Designing a minibinder against a Serratia lipoprotein

The binder covers a surface of this Serratia lipoprotein made up of a helix, several strands and their neighbouring loops, with both hydrophobic and charged side chains on show. Structures and outcomes here are all computed, with each effect resting on how a predicted interface is rated and nothing measured.

Target sequence, possibly one domain of the protein: MNMRFFLAITFAVFIVSGCKDKNEQAYQLVNEYVSAHDNGSTKLKNLSFHPDLSNSDEEISGYVCGDSISPAKDGGEMILPFYAHVSINSEVKQVTDAKIIFDDNENKQALSSKCK

Starting binder, 82 residues: QNNFFGNYTPEELDSIEKMLKRKAKKLEQMEDSEKVEKLKKEVKALEKMAKDLKDNPNASDKAKQKLVYRAIKFMRELQALQ

Backbone model:
């Protein structure tokens, strides 16, 4: 009878399933902030999370990077890179330092340094 | 926060102004048309808006956000001509 082994496996699965992925929490927060500002007209795609160097296991801190996709009046799309810093802990959920990157070399350097 | 894409610093606004000046130079090299002339006027308005916001320590985040969204629309329209 390996019922004890089954219970241990089930318990480990529940523990893993009970924790939200840090990346998904960061993406969700940024999507919520963007949706709140423009009634969902700007979409975010190709998201990645880049934790700060001094992160702890008990908080989420770092940059979300990706593409902002803004619809044009004529049905086309303007795609511009973006980044945003997120901080999530037991007391706060915050998006700061949020930037759309226009096409110049100085902003591309900032994107490269924050999104590595 | 309620000011996503509105918290640009004066240095970052200076960078946007410089980008707009480069687009204005590109427009001067394009064949004249009503659409090109309209975009020339818009880019000059955007340059002034970026400069004024950069130089105003009391500029609101909403005013900066308006600049960013107008700049996106301008770039979309310029891209459509190329």
């Amino acid at each position: 009878m390996n019922m004890r082994f089954f219970l241990a496996i089930t318990f480990a699965v529940f523990i893993v399933s009970g924790c939200k992925d840090k990346n998904e929490q960061a993406y969700q927060l940024v999507n919520e902030y963007v949706s709140a500002h423009d009634n969902g007209s700007t979409k975010l795609k190709n998201l990645s999370f880049h934790p700060d160097l001094s992160n702890s296991d008990e908080e989420i801190s770092g940059y979300v990077c990706g593409d902002s996709i803004s619809p044009a009046k004529d049905g086309g799309e303007m795609i511009l890179p973006f980044y945003a810093h997120v901080s999530i802990n037991s007391e706060v959920k915050q998006v700061t330092d949020a930037k759309i990157i226009f096409d110049d070399n100085e902003n591309k350097q900032a994107l490269s340094s924050k999104c590595k | 926060q309620n000011n996503f894409f509105g918290n640009y610093t004066p240095e970052e606004l200076d960078s946007i102004e410089k980008m707009l000046k480069r687009k204005a130079k590109k427009l001067e090299q394009m064949e004249d048309s009503e659409k090109v002339e309209k975009l020339k006027k818009e880019v000059k308005a955007l340059e002034k808006m970026a400069k004024d916001l950069k130089d105003n320590p009391n500029a609101s985040d909403k005013a900066k956000q308006k600049l960013v969204y107008r700049a996106i629309k301008f770039m979309r329209e310029l891209q459509a001509l190329q």

The binder's N-terminal loop lies along target Y33, H37 and A98 to I100, while its first and third helices gather around target F102. Every mutation is in the binder and is made on the current lead, the best design so far.

The complex with the Y8L+E12N+V68A variant is predicted to be less tight than with the starting design. Binder Y8 loses the means to hydrogen-bond to the target's I100 backbone, E12 the charge that pairs with target K99, and V68 some bulk against target F102. The variant has no reliable placement, and any of these could be responsible.

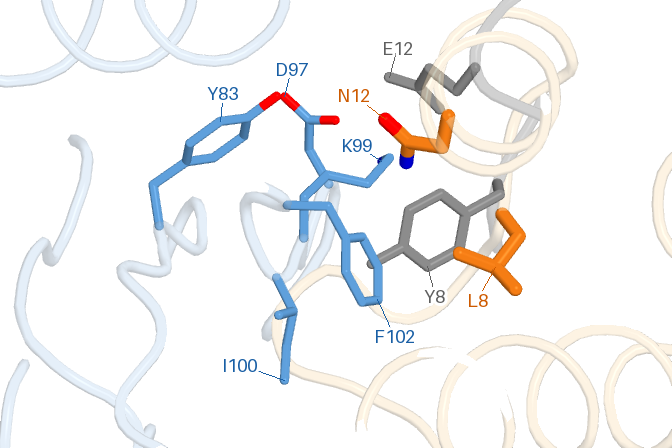
E12N and Y8L overlaid on the earlier pose near target K99 and I100, with old side chains gray, new ones orange and target residues blue. In every panel, a dashed line is a polar contact in that particular model; the text goes by what most predictions agree on, which may be fewer bonds.

Swapping in R76H should leave an about equally good binder. On the third helix, histidine keeps arginine's packing against target A72 and M78 and adds S70, so a full positive charge seems unnecessary here. The current lead stays.

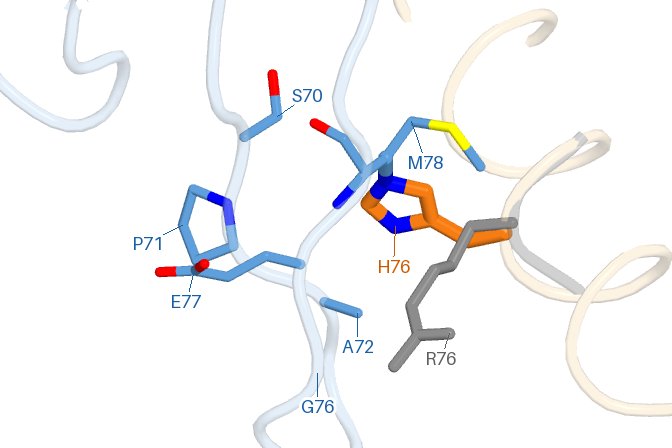
R76H beside target S70, A72 and M78.

In the Q1E+F4E+R22H variant, the modelled bond with the target is weaker, and its position is uncertain. Binder Q1 made a backbone hydrogen bond to target Y33, and R22 only grazed target D103. I suspect F4E most, since it puts a charge where a ring packed against target V34, H37, A84 and A98.

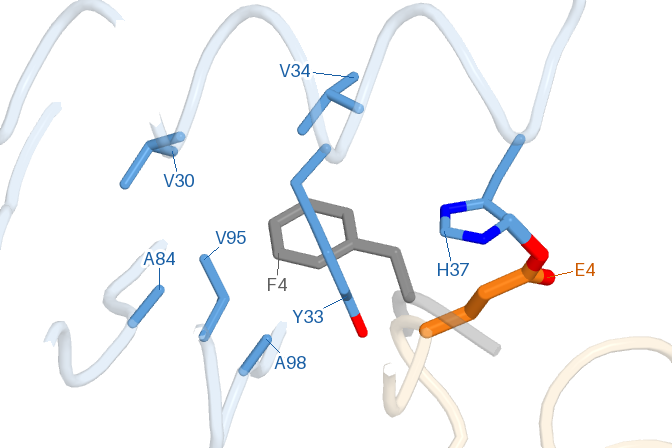
F4E among target V34, H37, A84 and A98.

The E12K+R22Y+M75F complex is predicted to be much less tight, with no dependable pose. Lysine at binder 12 would repel target K99, its former salt-bridge partner. A rigid ring may also fit poorly where flexible M75 lay against target M78 and F102, and R22Y's share is unknown.

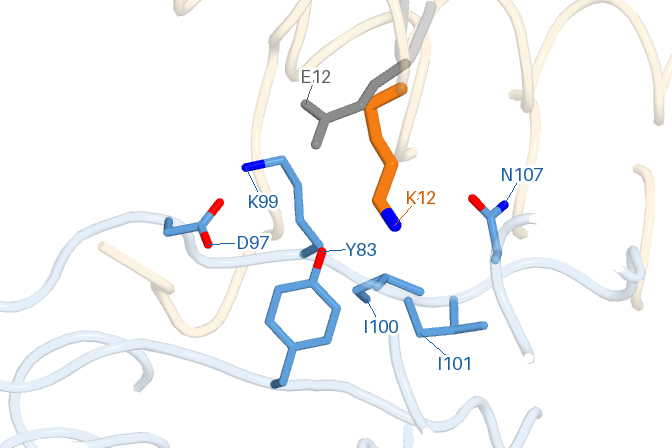
E12K overlaid on the earlier pose near target Y83 and K99.

Introducing S15P+I16V+M75Q is expected to give a weaker binder, again without a settled pose. Proline could disrupt the first helix where S15 brushed target E106. The other mutations shrink or polarize side chains that covered target F102.

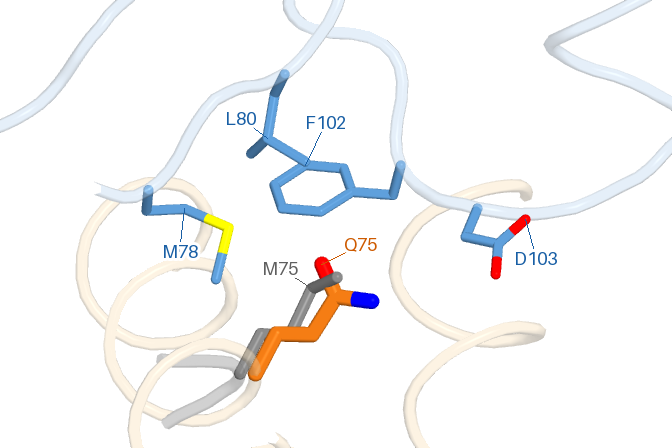
M75Q overlaid on the earlier pose near target M78 and F102.

With R76I, the computed bond is stronger than in the current lead. Isoleucine packs on target S70, A72 and M78, although binder N2 loses its backbone hydrogen bond to target H37. Histidine reached the same residues without benefit, so the branched, nonpolar side chain probably makes the difference. This becomes the current lead.

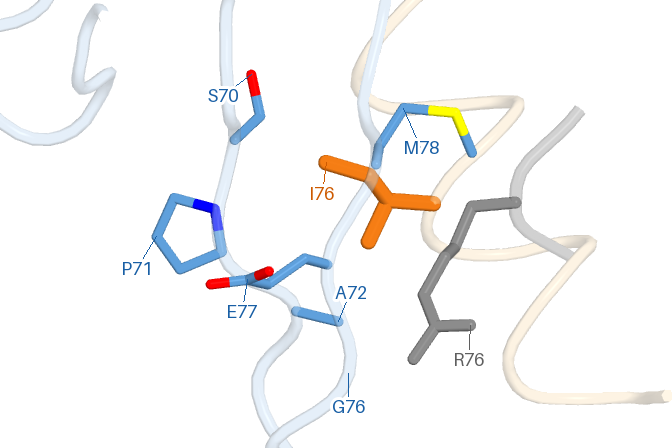
R76I beside target S70, A72 and M78.

The N2D+N3D+Y8L variant is predicted to bind far less tightly and cannot be placed reliably. Binder N2 lay against target Y33, and N3 grazed target V95 and A98. Adding negative charges there may hurt, as may removing Y8's hydrogen bond to target I100.

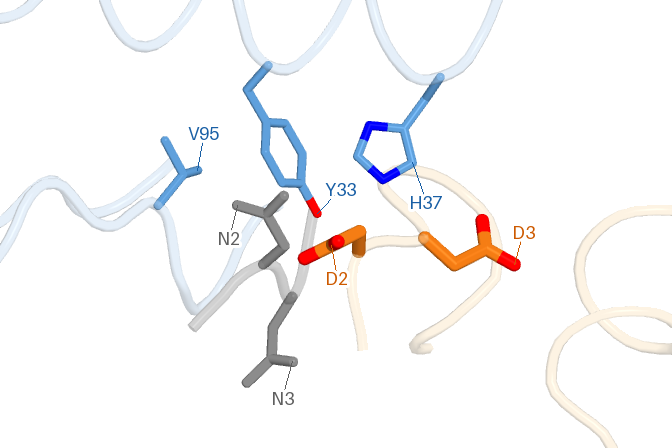
N2D and N3D near target Y33, H37 and V95.

Swapping in Q1S leaves predicted binding about the same. In this lead neither glutamine nor serine at the binder's tip touches the target steadily, and the mutation is not kept.

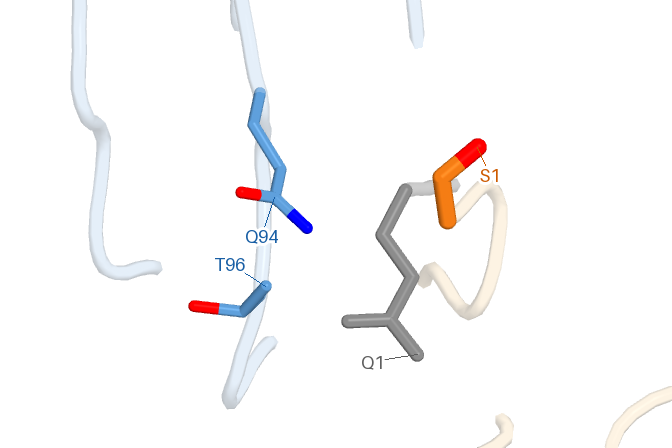
Q1S near target Q94 and T96.

In the N2S+Y8I+Q79K variant, the modelled bond is much weaker and the pose unresolved. Besides changing N2 beside target Y33, it replaces Y8 with a side chain unable to hydrogen-bond. It also alters binder Q79, which packed on target M78 and hydrogen-bonded to the target's E77 backbone. These effects cannot be separated.

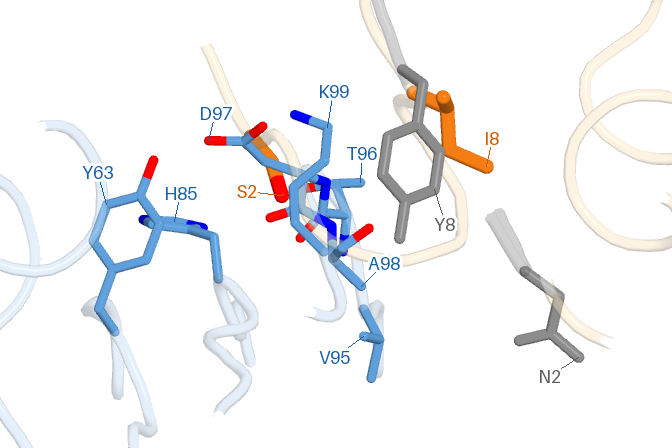
N2S and Y8I overlaid on the earlier pose near target V95, A98 and K99.

The E12D+S15A+Y69P complex is computed to be less tight. Aspartate preserves the salt bridge to target K99, but alanine cannot make S15's hydrogen bond to target E106. Proline drops Y69's faint contact with target D38 and may strain the third helix. New packing of binder F4 on target I100 apparently does not compensate.

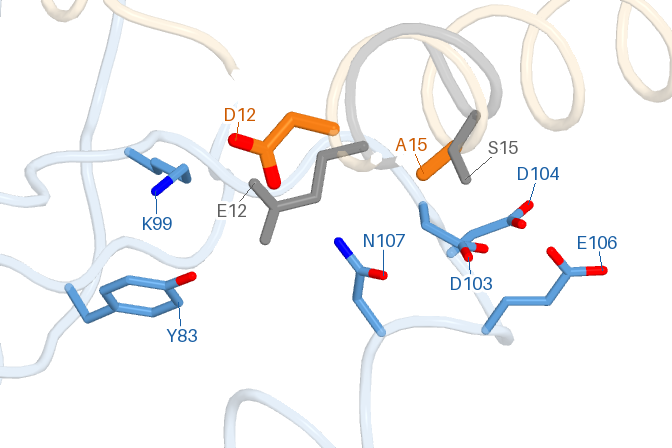
E12D and S15A near target K99, D103 and E106.

Putting in Y8F+Y69F is expected to leave a far weaker binder, with no trustworthy pose. Each mutation removes only a hydroxyl. Binder Y69 merely skimmed target D38, so Y8's hydrogen bond to the target's I100 backbone looks like the costlier loss.

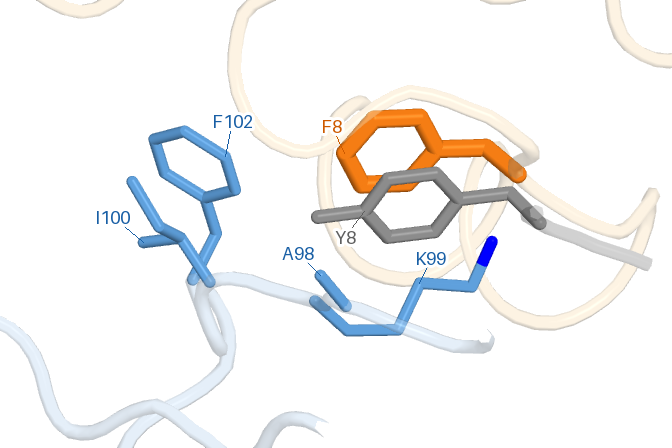
Y8F beside target K99 and I100.

For N2P+F5L+E11R, the predicted bond is stronger. Binder position 2 shifts from target Y33 to D38, and leucine at 5 keeps target K99 and I100 while giving up F82 and A98. Arginine at 11 turns a marginal approach between acids into a salt bridge with target E106. Binder N3 gains a backbone-to-backbone hydrogen bond with target H37, while F4 packs on target D38 and bonds through its backbone to target Y33. Loop seating and charge pairing may both help, and all three mutations enter the current lead.

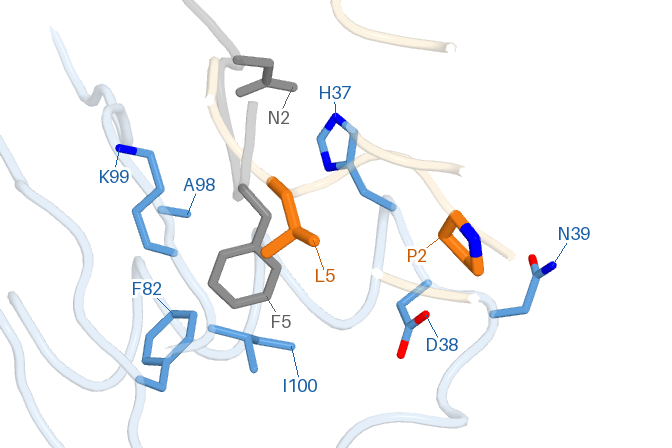
F5L and N2P near target D38, K99 and I100.

The Q1M complex is predicted to be much less tight. Neither residue contacts the target steadily, yet binder P2 and F4 lose target D38, and N3 loses its bond to target H37. Methionine seems to unseat the loop indirectly, though the contacts do not show how.

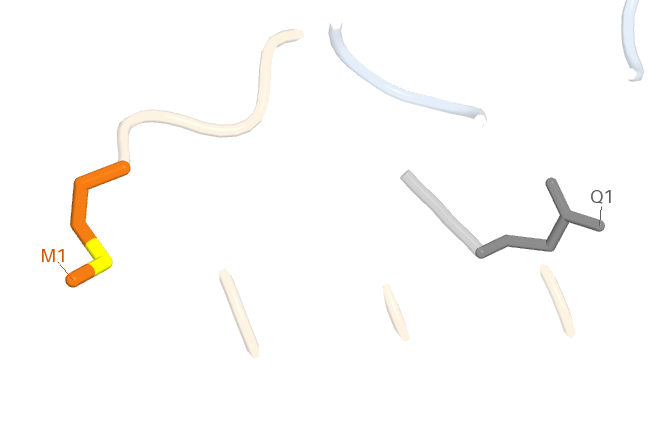
Q1M, with the old binder overlaid on the new pose and no target residue close enough to draw.

Swapping Q1S into this newer lead should give an about equally good binder. Serine grazes target H37 and D38, while binder P2 lets go of D38, suggesting that P2's contact is dispensable. The current lead is unchanged.

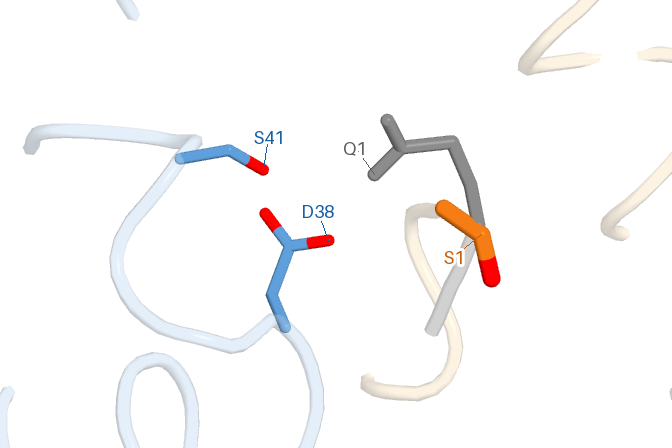
Q1S near target D38 and S41.

In the I16F+A71W variant, the computed bond is far weaker, and no pose is convincing. Both binder positions packed on target F102, from the first and third helices respectively. Large rings probably overfill that space.

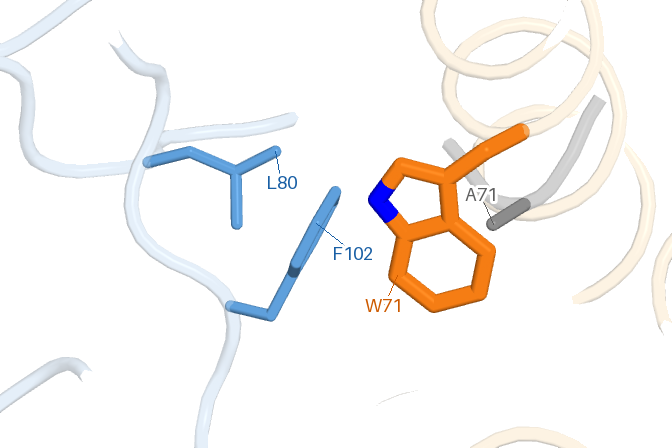
A71W beside target L80 and F102.

The P2S+R11Y complex is modelled as less tight. Tyrosine gives up the salt bridge to target E106 and only brushes target Q109, while serine trades target D38 for glancing contact with Y33 and H37. Binder N3 loses target H37, and F4 loses target D38 and T42. These losses seem to outweigh the gains, which include a salt bridge from binder R22 to target D103.

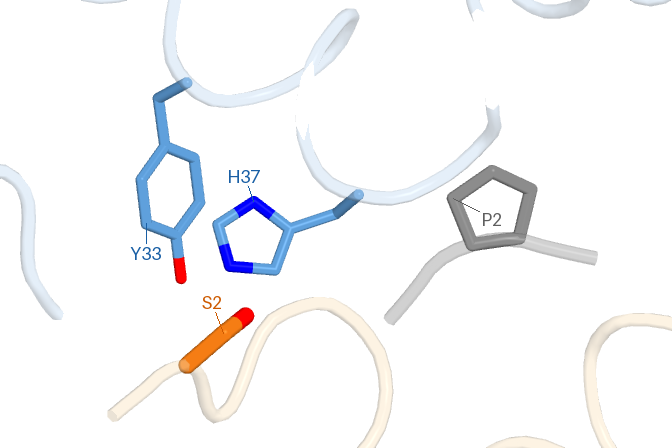
P2S near target Y33 and H37, with the old binder overlaid on the new pose.

Introducing A71T+K73Q is predicted to make a stronger binder. Threonine keeps alanine's contact with target F102 with a little more bulk. Where lysine had no steady partner, glutamine hydrogen-bonds to the target's P71 backbone and packs on target A72. Binder R22 pairs with target D103, and binder D14 no longer sits close to the like-charged target E106, though some N-terminal contacts go. Either mutation could account for the gain, and both join the current lead.

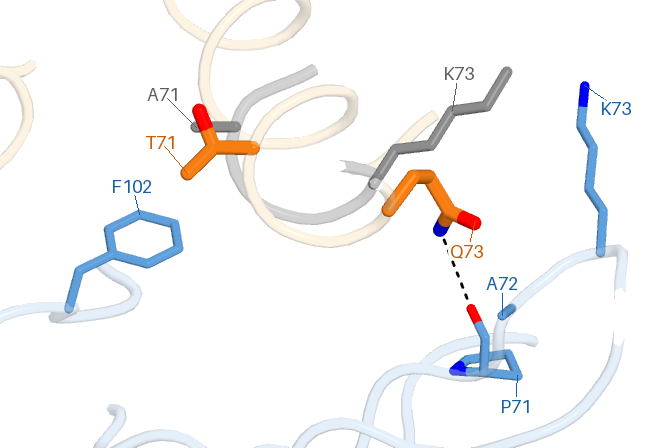
K73Q and A71T near target P71, A72 and F102.

With N3P+K26E, the expected bond is much weaker. Binder position 26 has no steady contact either way, but position 3 loses its packing and backbone hydrogen bond with target H37, perhaps because proline restricts the loop and lacks an amide hydrogen. Binder F4 also loses target T42 and I100, and Q73 its bond to target P71.

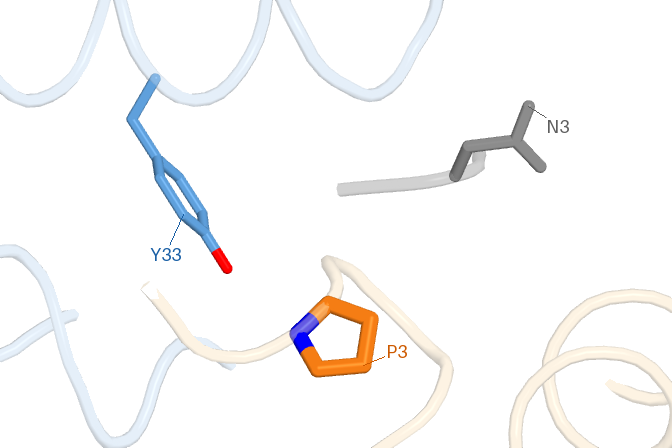
N3P near target Y33, with the old binder overlaid on the new pose.

The best design overall carries N2P+F5L+E11R+A71T+K73Q+R76I. It is predicted to bind far better than the start, with a confidently modelled interface.

Final sequence: QPNFLGNYTPRELDSIEKMLKRKAKKLEQMEDSEKVEKLKKEVKALEKMAKDLKDNPNASDKAKQKLVYRTIQFMIELQALQ

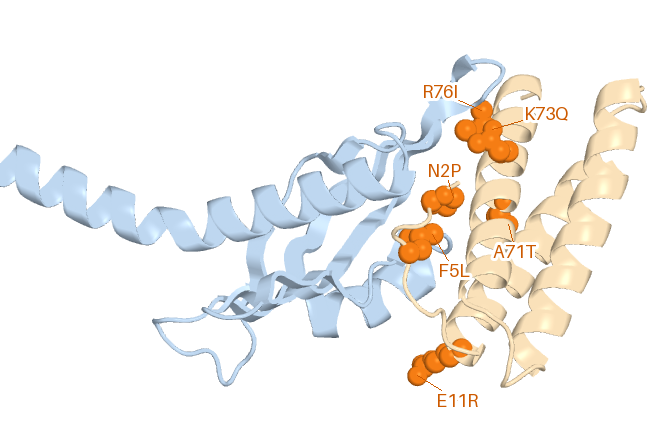
The final complex, with the target pale blue, the binder pale orange and side chains differing from the start as orange spheres.

For this target, the predictions favor a well-seated N-terminal loop, with binder N3 bonded to target H37, an aromatic F4 against target Y33, V34, F82 and I100, and a tyrosine at 8 reaching the target's I100 backbone. Target F102 suits a collar of modest, mostly nonpolar side chains at binder 16, 19, 68, 71, 72 and 75. Further along, they favor isoleucine at 76 against target A72 and M78, flanked by glutamines at 73 and 79 that hydrogen-bond to target backbone.

The favored polar pairings are an acid at binder 12 for target K99, serine at 15 for target E106 and arginine at 22 for target D103. R11's salt bridge is not among the final contacts, so its role is less certain. The predictions argue against methionine at binder 1 and, more tentatively because these came in combinations, against losing Y8's hydroxyl, a charge at 4, lysine at 12, large rings around target F102, and proline at 3 or within the helices.